Nanobody design against the flagellar secretion chaperone FliS

Target, bacterial FliS: MMQKNPGVRDYKSMQILSSKPEKLILLLYDGAIKFIHQGQSSMEREELEEAHNNLIRAQNILAELMGSLNFDKGGEIASNLFRIYEFMHHTLVQANVKKDPVALGRVCEQLKRLRESWFQALKNEESKNVRETENGLELGGGSKKGISLRG

Starting nanobody: QVQLQESGGGLVQAGGSLRLSCAASGRTFSINAIGWFRKAPGKEREFVAAIIWGSEFAYYADSVKGRFAFSRDNAKNTVYLQMNSLKPEDTAVYYCVAGKSFLSIVRGDEGLNYWGQGTQVTVSS

In silico complex, binder last:
């Protein structure tokens, strides 16, 4: 009796769905970075209510990123990303309490690095899909996982 | 539990406007995002737009970008979708959807989200 491999079919389904959600993840990073920059600017102008509002908006995007992680498929990579997002979230809370624009800058730099890693992973996955379509089996026996997460 | 009440559908000529409303009640503290899907006869249900509740970050399907926009009334737990420059291909039943995850809403997961009963939008040529 031949039994179909649900993991392979699940990966192809997730790849199709994740190409759209993965590009949306880049937009979420851009939104968080924008709100943090606006919070910094507001702090510098001593507009503390506006600074608070922008930092809350950024914290909500980080919460979305944490809540969207797939621990079943992502394993250790998803766990590492969760810790990074949780640290960023905590840093935003503390920076808002202390009115600390330097800490906000650090979170922005971390987000930019993660964004670049996601962008490269999406670009590499796009190239892999084109090569897979042209050659059929060239990518099938790879020694690396098919999940393109970077932290 | 969360209950969603849609309103604002109707009949409009092409080029016209409608504003849909989605009012949430019940245990709304568990909602992080609200969105809209639509179902036209003979077509699969499709994503229209979604917004992260606390950040006002919104995402729109390509077919509606620049024509549809979110707003909300913080006092009433109500989200509005302003639909301008309506086309006959916008004709559908529009469903409000709410849930814990913005990405879950964009994916259209039925088991993780709360769904309204829908409101009909008809755009005549």
């Amino acid at each position: 009796m031949m039994q179909k491999n649900p993991g392979v079919r699940d990966y192809k389904s997730m790849q199709i769905l994740s190409s759209k959600p993965e590009k949306l993840i880049l937009l979420l990073y851009d939104g968080a970075i924008k709100f943090i920059h606006q919070g910094q600017s507001s702090m510098e102008r001593e507009e503390l209510e506006e600074a608070h509002n922008n930092l809350i908006r950024a914290q909500n995007i980080l919460a979305e990123l944490m809540g969207s992680l797939n621990f079943d498929k992502g394993g250790e990579i998803a766990s590492n990303l969760f810790r990074i997002y949780e640290f960023m979230h905590h840093t935003l809370v503390q920076a808002n309490v202390k009115k600390d624009p330097v800490a906000l800058g650090r979170v922005c730099e971390q987000l930019k690095r993660l964004r670049e890693s996601w962008f490269q992973a999406l670009k590499n996955e796009e190239s892999k899909n084109v090569r897979e379509t042209e050659n059929g089996l060239e990518l099938g026996g790879g020694s690396k996982k098919g999940i393109s997460l970077r932290g | 539990q969360v209950q969603l009440q849609e309103s604002g559908g109707g009949l409009v000529q092409a080029g016209g406007s409608l504003r849909l409303s989605c009012a949430a009640s019940g245990r709304t503290f568990s909602i992080n995002a609200i969105g809209w899907f639509r179902k036209a006869p003979g077509k699969e249900r499709e994503f229209v737009a979604a917004i992260i509740w606390g950040s006002e970050f919104a995402y729109y399907a390509d077919s509606v970008k620049g024509r549809f926009a979110f707003s909300r009334d913080n006092a009433k737990n109500t989200v509005y979708l302003q639909m301008n420059s309506l086309k006959p291909e916008d004709t559908a039943v529009y469903y409000c959807v709410a849930g814990k995850s913005f990405l879950s809403i964009v994916r259209g997961d039925e088991g993780l989200n709360y769904w309204g009963q829908g409101t009909q939008v008809t755009v005549s040529s």

The site was a largely helical face of FliS, with a nonpolar patch (L24, I25, L27, L28, G31, F35, I61) alongside the polar R57, N60, E64 and S68. In the starting nanobody, CDR2 residues I52, G54, S55, F57 and Y59 spanned both parts. From CDR3, S101, F102 and L103 hydrogen-bonded to target E64, while L103 and V106 lay against target L24.

Nothing was tested at the bench, so all structures and effects on binding are model predictions. Residues are numbered sequentially along each chain, without an antibody numbering scheme. Mutations are always in the nanobody, and each variant was compared with the parent sequence, meaning the best design up to that point.

Variant 1. I52V in CDR2 was predicted to weaken binding. The parent's I52 rested against target E64, whereas the valine variant could not be placed with confidence. Valine is one carbon shorter and may have left this spot underfilled.

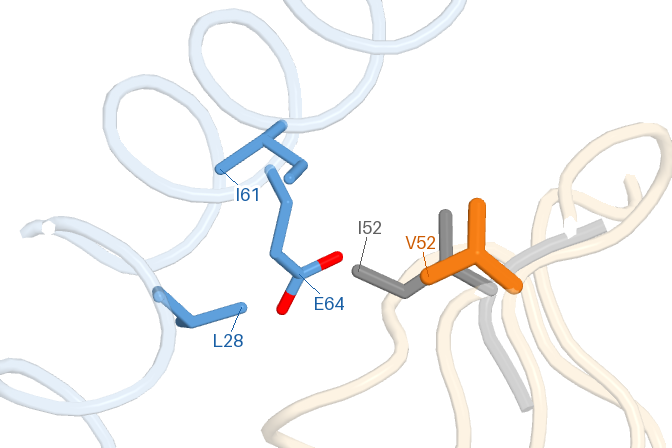
I52V overlaid on the parent pose near target L28, I61 and E64, with the old side chain gray, the new one orange and target residues blue. Only one of the repeated predictions is pictured each time, with dashes for its possible hydrogen bonds; the discussion ignores those that don't recur across predictions.

Variant 2. F102Y in CDR3 made the nanobody much less likely to bind, by the model. F102 had lain against target E64 and hydrogen-bonded to it through the backbone, but no reliable pose emerged with tyrosine. The only addition was a hydroxyl, suggesting that extra length or polarity was unwelcome here.

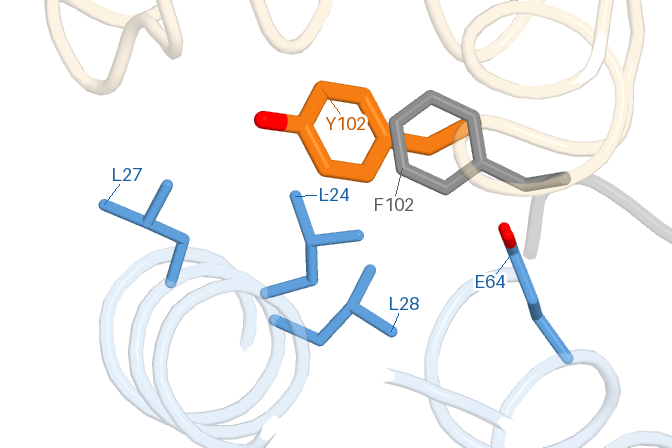
F102Y with target L24, L27, L28 and E64.

Variant 3. F102L was expected to enhance affinity. The nanobody took a different pose, in which L102 kept the backbone hydrogen bond to target E64 but turned its side-chain contact from E64 to target L24. Pairing leucine with leucine plausibly buried nonpolar surface better than a ring beside an acidic residue. F102L entered the parent sequence.

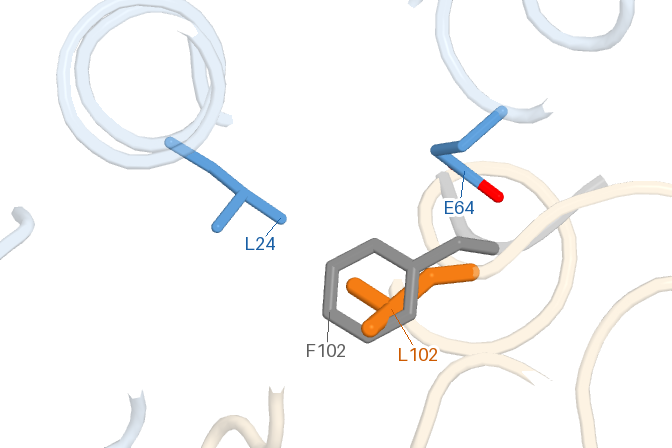
F102L with target L24 and E64, the old binder overlaid on the new pose.

Variant 4. S104K in CDR3 outperformed its parent in silico. Serine had made no lasting contact, while lysine lay along target S68 and hydrogen-bonded to the backbone of target G67 and L69. Nanobody S101 also regained its hydrogen bond to target E64. The long side chain probably brought an amino group to carbonyls that serine could not reach. S104K was carried forward with F102L.

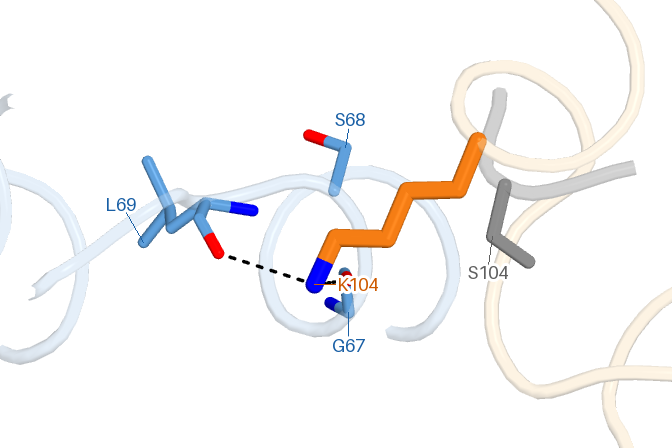
S104K with target G67, S68 and L69, the old binder overlaid on the new pose.

Variant 5. With A58N in CDR2, predicted binding was essentially unchanged. Alanine had only grazed target S13, M14 and I16, and asparagine found no steady partner as the pose shifted. The position appeared to contribute little, and the parent sequence stayed as it was.

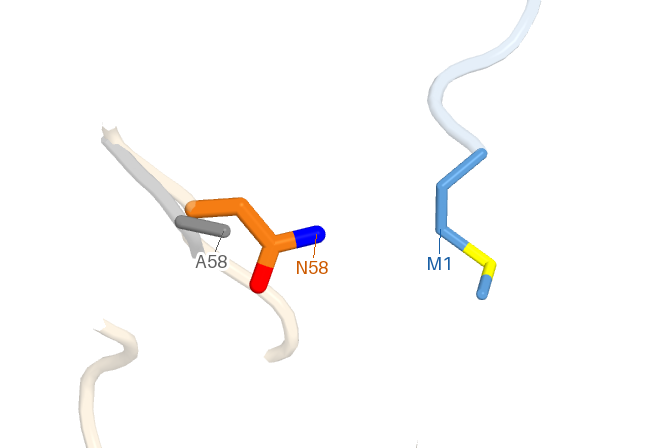
A58N with target M1, the old binder overlaid on the new pose.

Variant 6. I52M was expected to reduce affinity sharply. Isoleucine had touched target N60 and E64; methionine kept N60 but exchanged E64 for I61. In the shifted pose, nanobody L103 gained contact with target E64, but nanobody E56, S101 and L102 lost their packing against target R57, S68 and L24, respectively. The longer, unbranched side chain may have unsettled both loops.

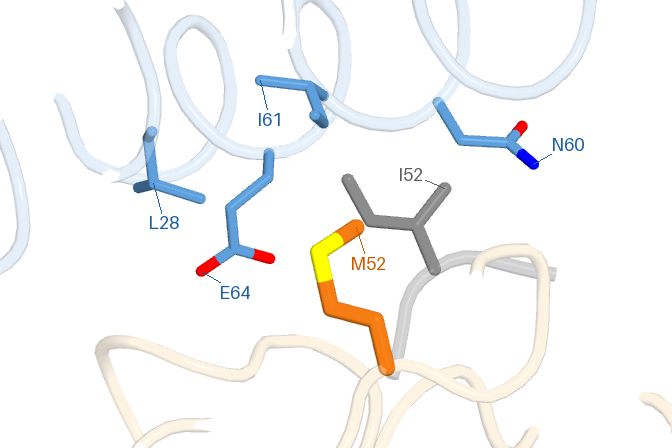
I52M with target L28, N60, I61 and E64.

Variant 7. N32Y+L102K+L103N underperformed by a wide margin in silico, and no dependable pose was found. In the parent, N32 in CDR1 only brushed target N60, A63 and E64. By contrast, L102 and L103 both covered target L24 and made backbone hydrogen bonds to target E64, with L103 also reaching target L28 and S68. Placing charged and polar groups on that nonpolar patch was the likeliest problem, although the mutations were not separated.

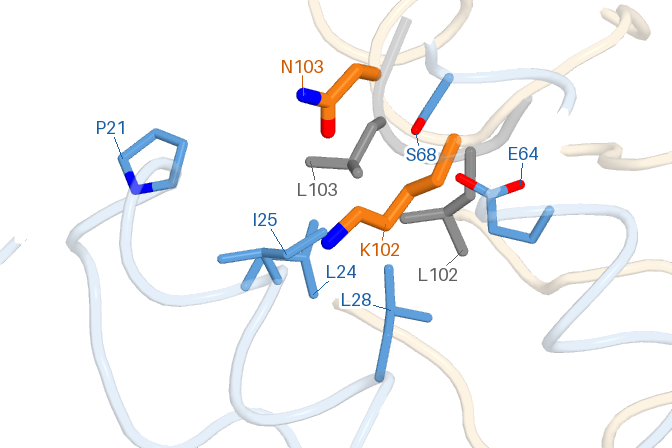
L102K and L103N overlaid on the parent pose, with target P21, L24, I25, L28, E64 and S68.

Variant 8. F57W+Y59I+K100S was less likely to bind, by the model. Like phenylalanine, W57 covered target L24, L27 and L28, but it traded target M14 and I16 for Q15, F35 and I61. I59 left target I16 and L24 for Q15 and L17, and position 100 stayed marginal. As the pose shifted, nanobody L102 gained contact with target E64, but S101 lost its hydrogen bond to that residue, and nanobody L103 and K104 came away from target L28 and S68, respectively. Reshaping CDR2 may have cost CDR3 its fit.

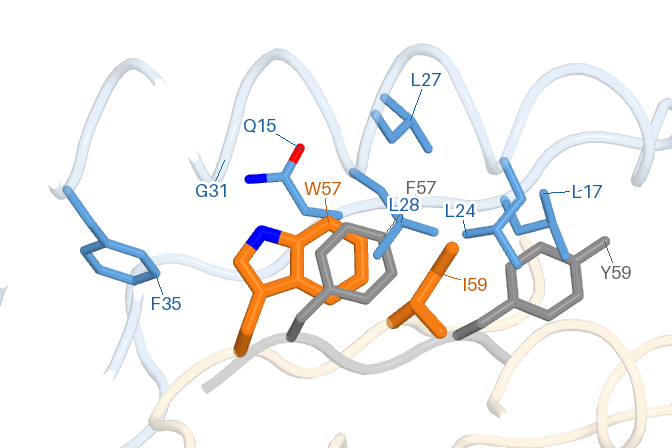
F57W and Y59I with target Q15, L17, L24, L27, L28, G31 and F35.

Variant 9. F57I+L103F+R107K performed about as well as the parent in silico. The pose was different, with I57 giving up target M14, I16, L24 and L28, keeping L27 and meeting D30 and K34. F103 retained the leucine's contacts and added packing against target K20, I25 and E64. Position 107 went from skimming target P21 and E22 to no stable contact. Gains at 103 may have offset losses at 57, and none of the mutations was kept.

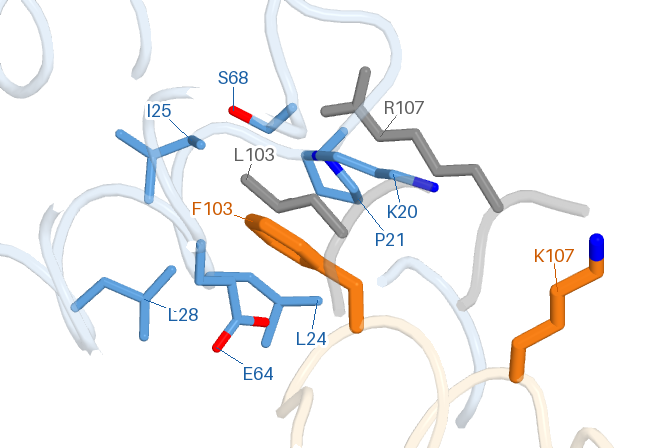
L103F and R107K with target K20, P21, L24, I25, L28, E64 and S68.

Variant 10. The model predicted weaker binding for I52Y+G54A+V106I. In a different pose, Y52 spread over target L27, L28, G31, F35 and I61 and hydrogen-bonded to target E64. A54 sat by target K34 and F35, without the backbone hydrogen bond that glycine had made to target N60. I106 touched target L24, as valine had. The tyrosine's broad contact did not secure a better result, perhaps because it came with a displaced CDR2.

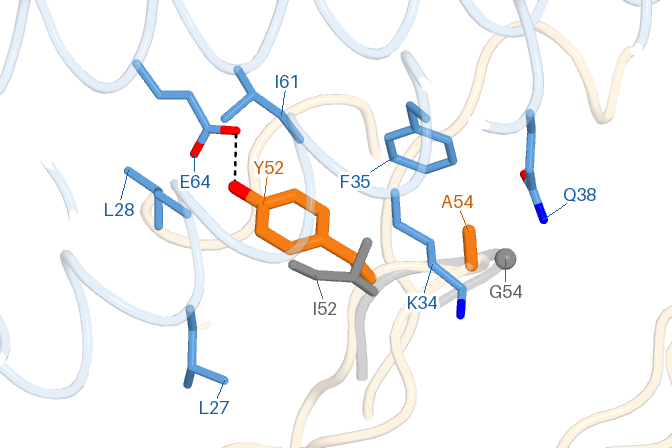
I52Y and G54A with target L27, L28, K34, F35, Q38, I61 and E64, the old binder overlaid on the new pose.

Variant 11. Y59P in CDR2 was expected to reduce affinity. Tyrosine had touched target I16 and L24, and in the shifted pose proline kept only L24. Proline offers less surface and lacks a backbone NH, so it may also have disturbed the strand leading out of CDR2.

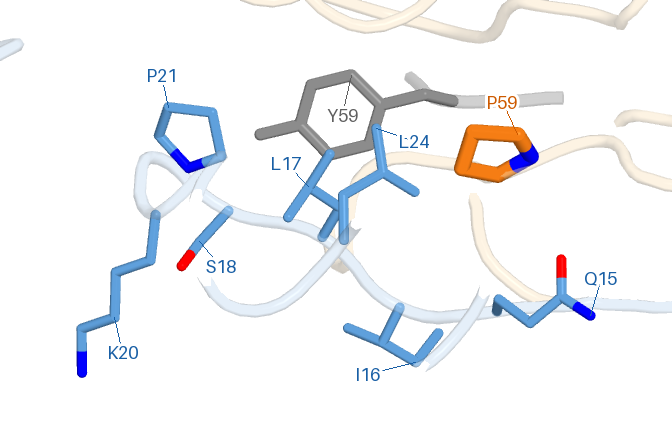
Y59P with target Q15, I16, L17, S18, K20, P21 and L24.

Variant 12. E56L in CDR2 left the expected affinity about the same. Glutamate had formed a salt bridge with target R57 and a backbone-to-backbone hydrogen bond with target M14. Leucine lost both but still lay against the arginine, which suggested that the charge pair was dispensable. The parent sequence kept E56.

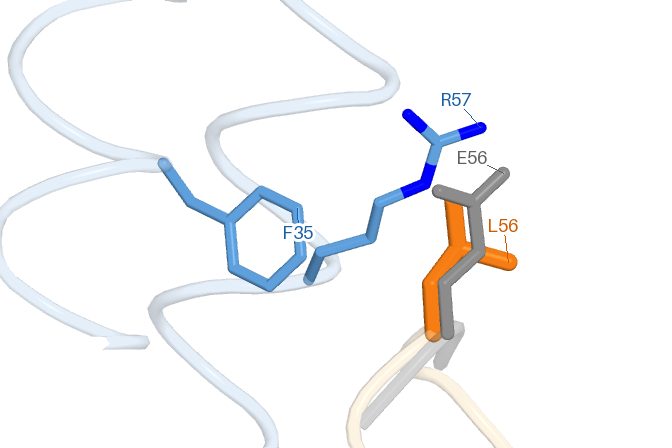
E56L with target F35 and R57, the old binder overlaid on the new pose.

Variant 13. E56Q+A58Q+K104Q underperformed in silico. The pose shifted, leaving Q56 only faintly in touch with target R57, while nanobody S55 settled against that arginine and Q58 met target Y11. Q104 merely grazed target G67, without lysine's hydrogen bonds or its contact with target S68. Since other single mutations at 56 and 58 had been neutral, losing the lysine was a plausible cause, though it was not isolated.

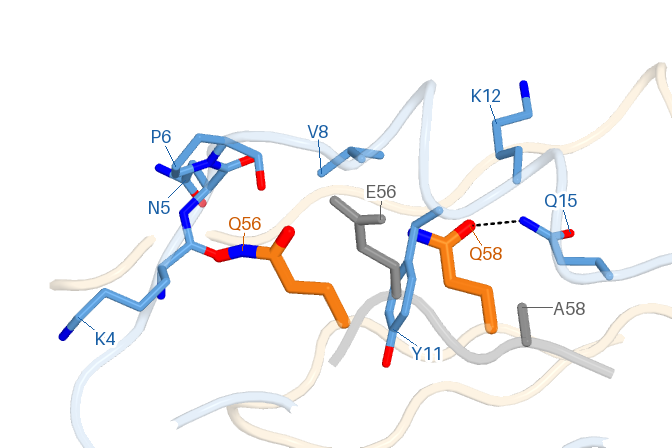
E56Q and A58Q with target K4, N5, P6, V8, Y11, K12 and Q15.

Variant 14. I52L+S55A+R107G was predicted to strengthen binding. L52 kept the contact with target E64 and exchanged target N60 for the nonpolar I61. A55 nestled against target R57 and I61, which serine had only brushed, and G107 had no steady partner. With the shift in pose, nanobody L103 gained packing against target E64, while S101 left target S68 and K104 lost its hydrogen bond to target G67. A closer nonpolar fit around I61 may explain the gain, but no single mutation could be credited. All three joined the parent sequence.

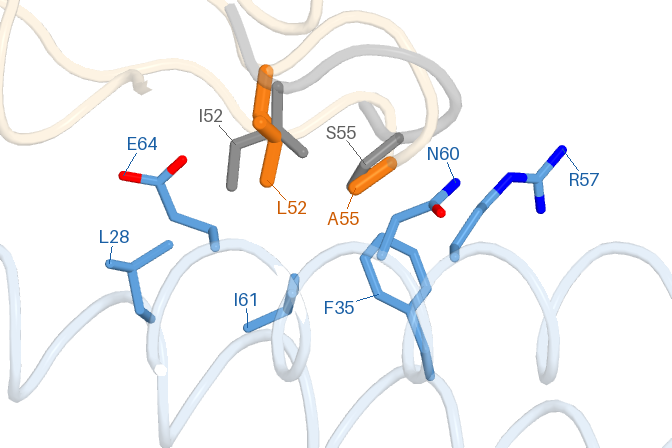
I52L and S55A with target L28, F35, R57, N60, I61 and E64.

Variant 15. G54L+F57M+V106G was far less likely to bind, by the model. In a shifted pose, L54 touched target N60 but lacked glycine's backbone hydrogen bond to it. M57 kept target L27, L28 and G31, yet both it and G106 lost contact with target L24. Uncovering L24 and crowding the CDR2 turn could each have contributed.

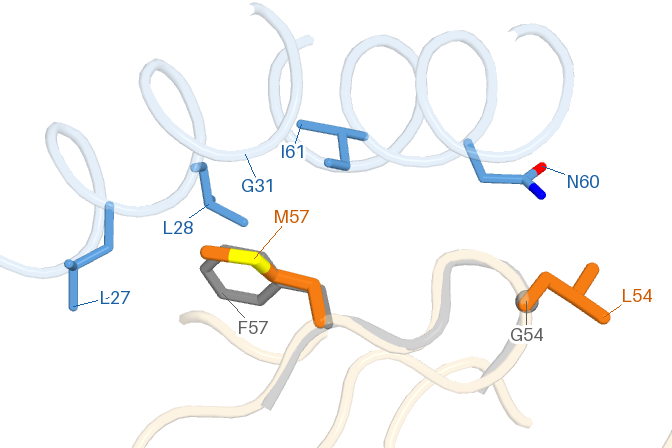
F57M and G54L with target L27, L28, G31, N60 and I61, the old binder overlaid on the new pose.

Variant 16. S101N in CDR3 was predicted to have little effect on binding. Serine's hydrogen bond to target E64 gave way to glancing contacts with target E64, G67 and S68, and nanobody L103 lost its packing against E64 as the pose shifted. The contacts did not explain why these losses cost so little. S101 was retained.

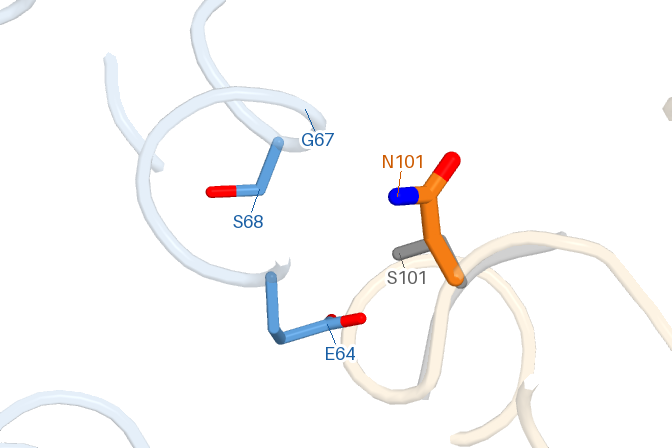
S101N with target E64, G67 and S68, the old binder overlaid on the new pose.

The best design overall was variant 14, carrying I52L+S55A+F102L+S104K+R107G. It far outperformed the starting nanobody in silico, although its predicted interface was only moderately confident.

Final nanobody: QVQLQESGGGLVQAGGSLRLSCAASGRTFSINAIGWFRKAPGKEREFVAAILWGAEFAYYADSVKGRFAFSRDNAKNTVYLQMNSLKPEDTAVYYCVAGKSLLKIVGGDEGLNYWGQGTQVTVSS

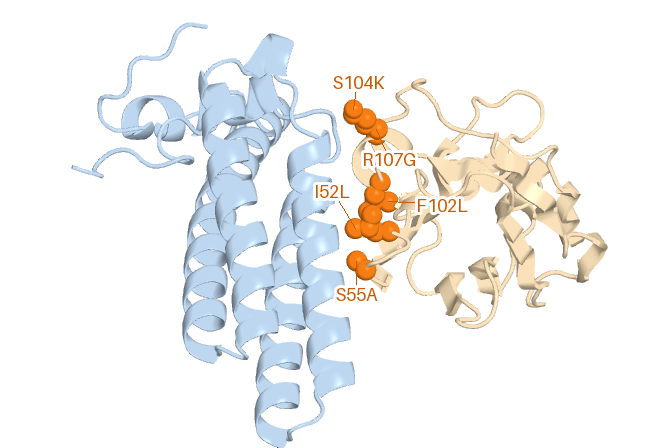
The final complex, with FliS pale blue, the nanobody pale orange and side chains that differ from the start as orange spheres.

On this face of FliS, the predictions favored nonpolar cover for the patch around target L24, L27 and L28, supplied by nanobody F57, Y59, L102, L103 and V106. Target E64 anchored CDR3 through the backbone of positions 102 and 103. Leucine was the best residue tried at 102, and phenylalanine at 103 was tolerated in one combination. At 104, lysine was preferred to serine, although its contacts did not persist at the final interface.

In CDR2, the predictions favored a medium-sized branched side chain at 52, either isoleucine or, alongside A55 and G107, leucine facing target I61. Glycine at 54 preserved the backbone hydrogen bond to target N60, and both combinations that replaced it fared worse. Nanobody positions 56, 58 and 101 each accepted a substitution with little predicted change.

The predictions argued against valine or methionine at 52, tyrosine at 102 and proline at 59. On the weaker evidence of combined mutations, they also disfavored tyrosine at 52, charged or polar side chains at 102 and 103, and changes that pulled nonpolar cover away from target L24.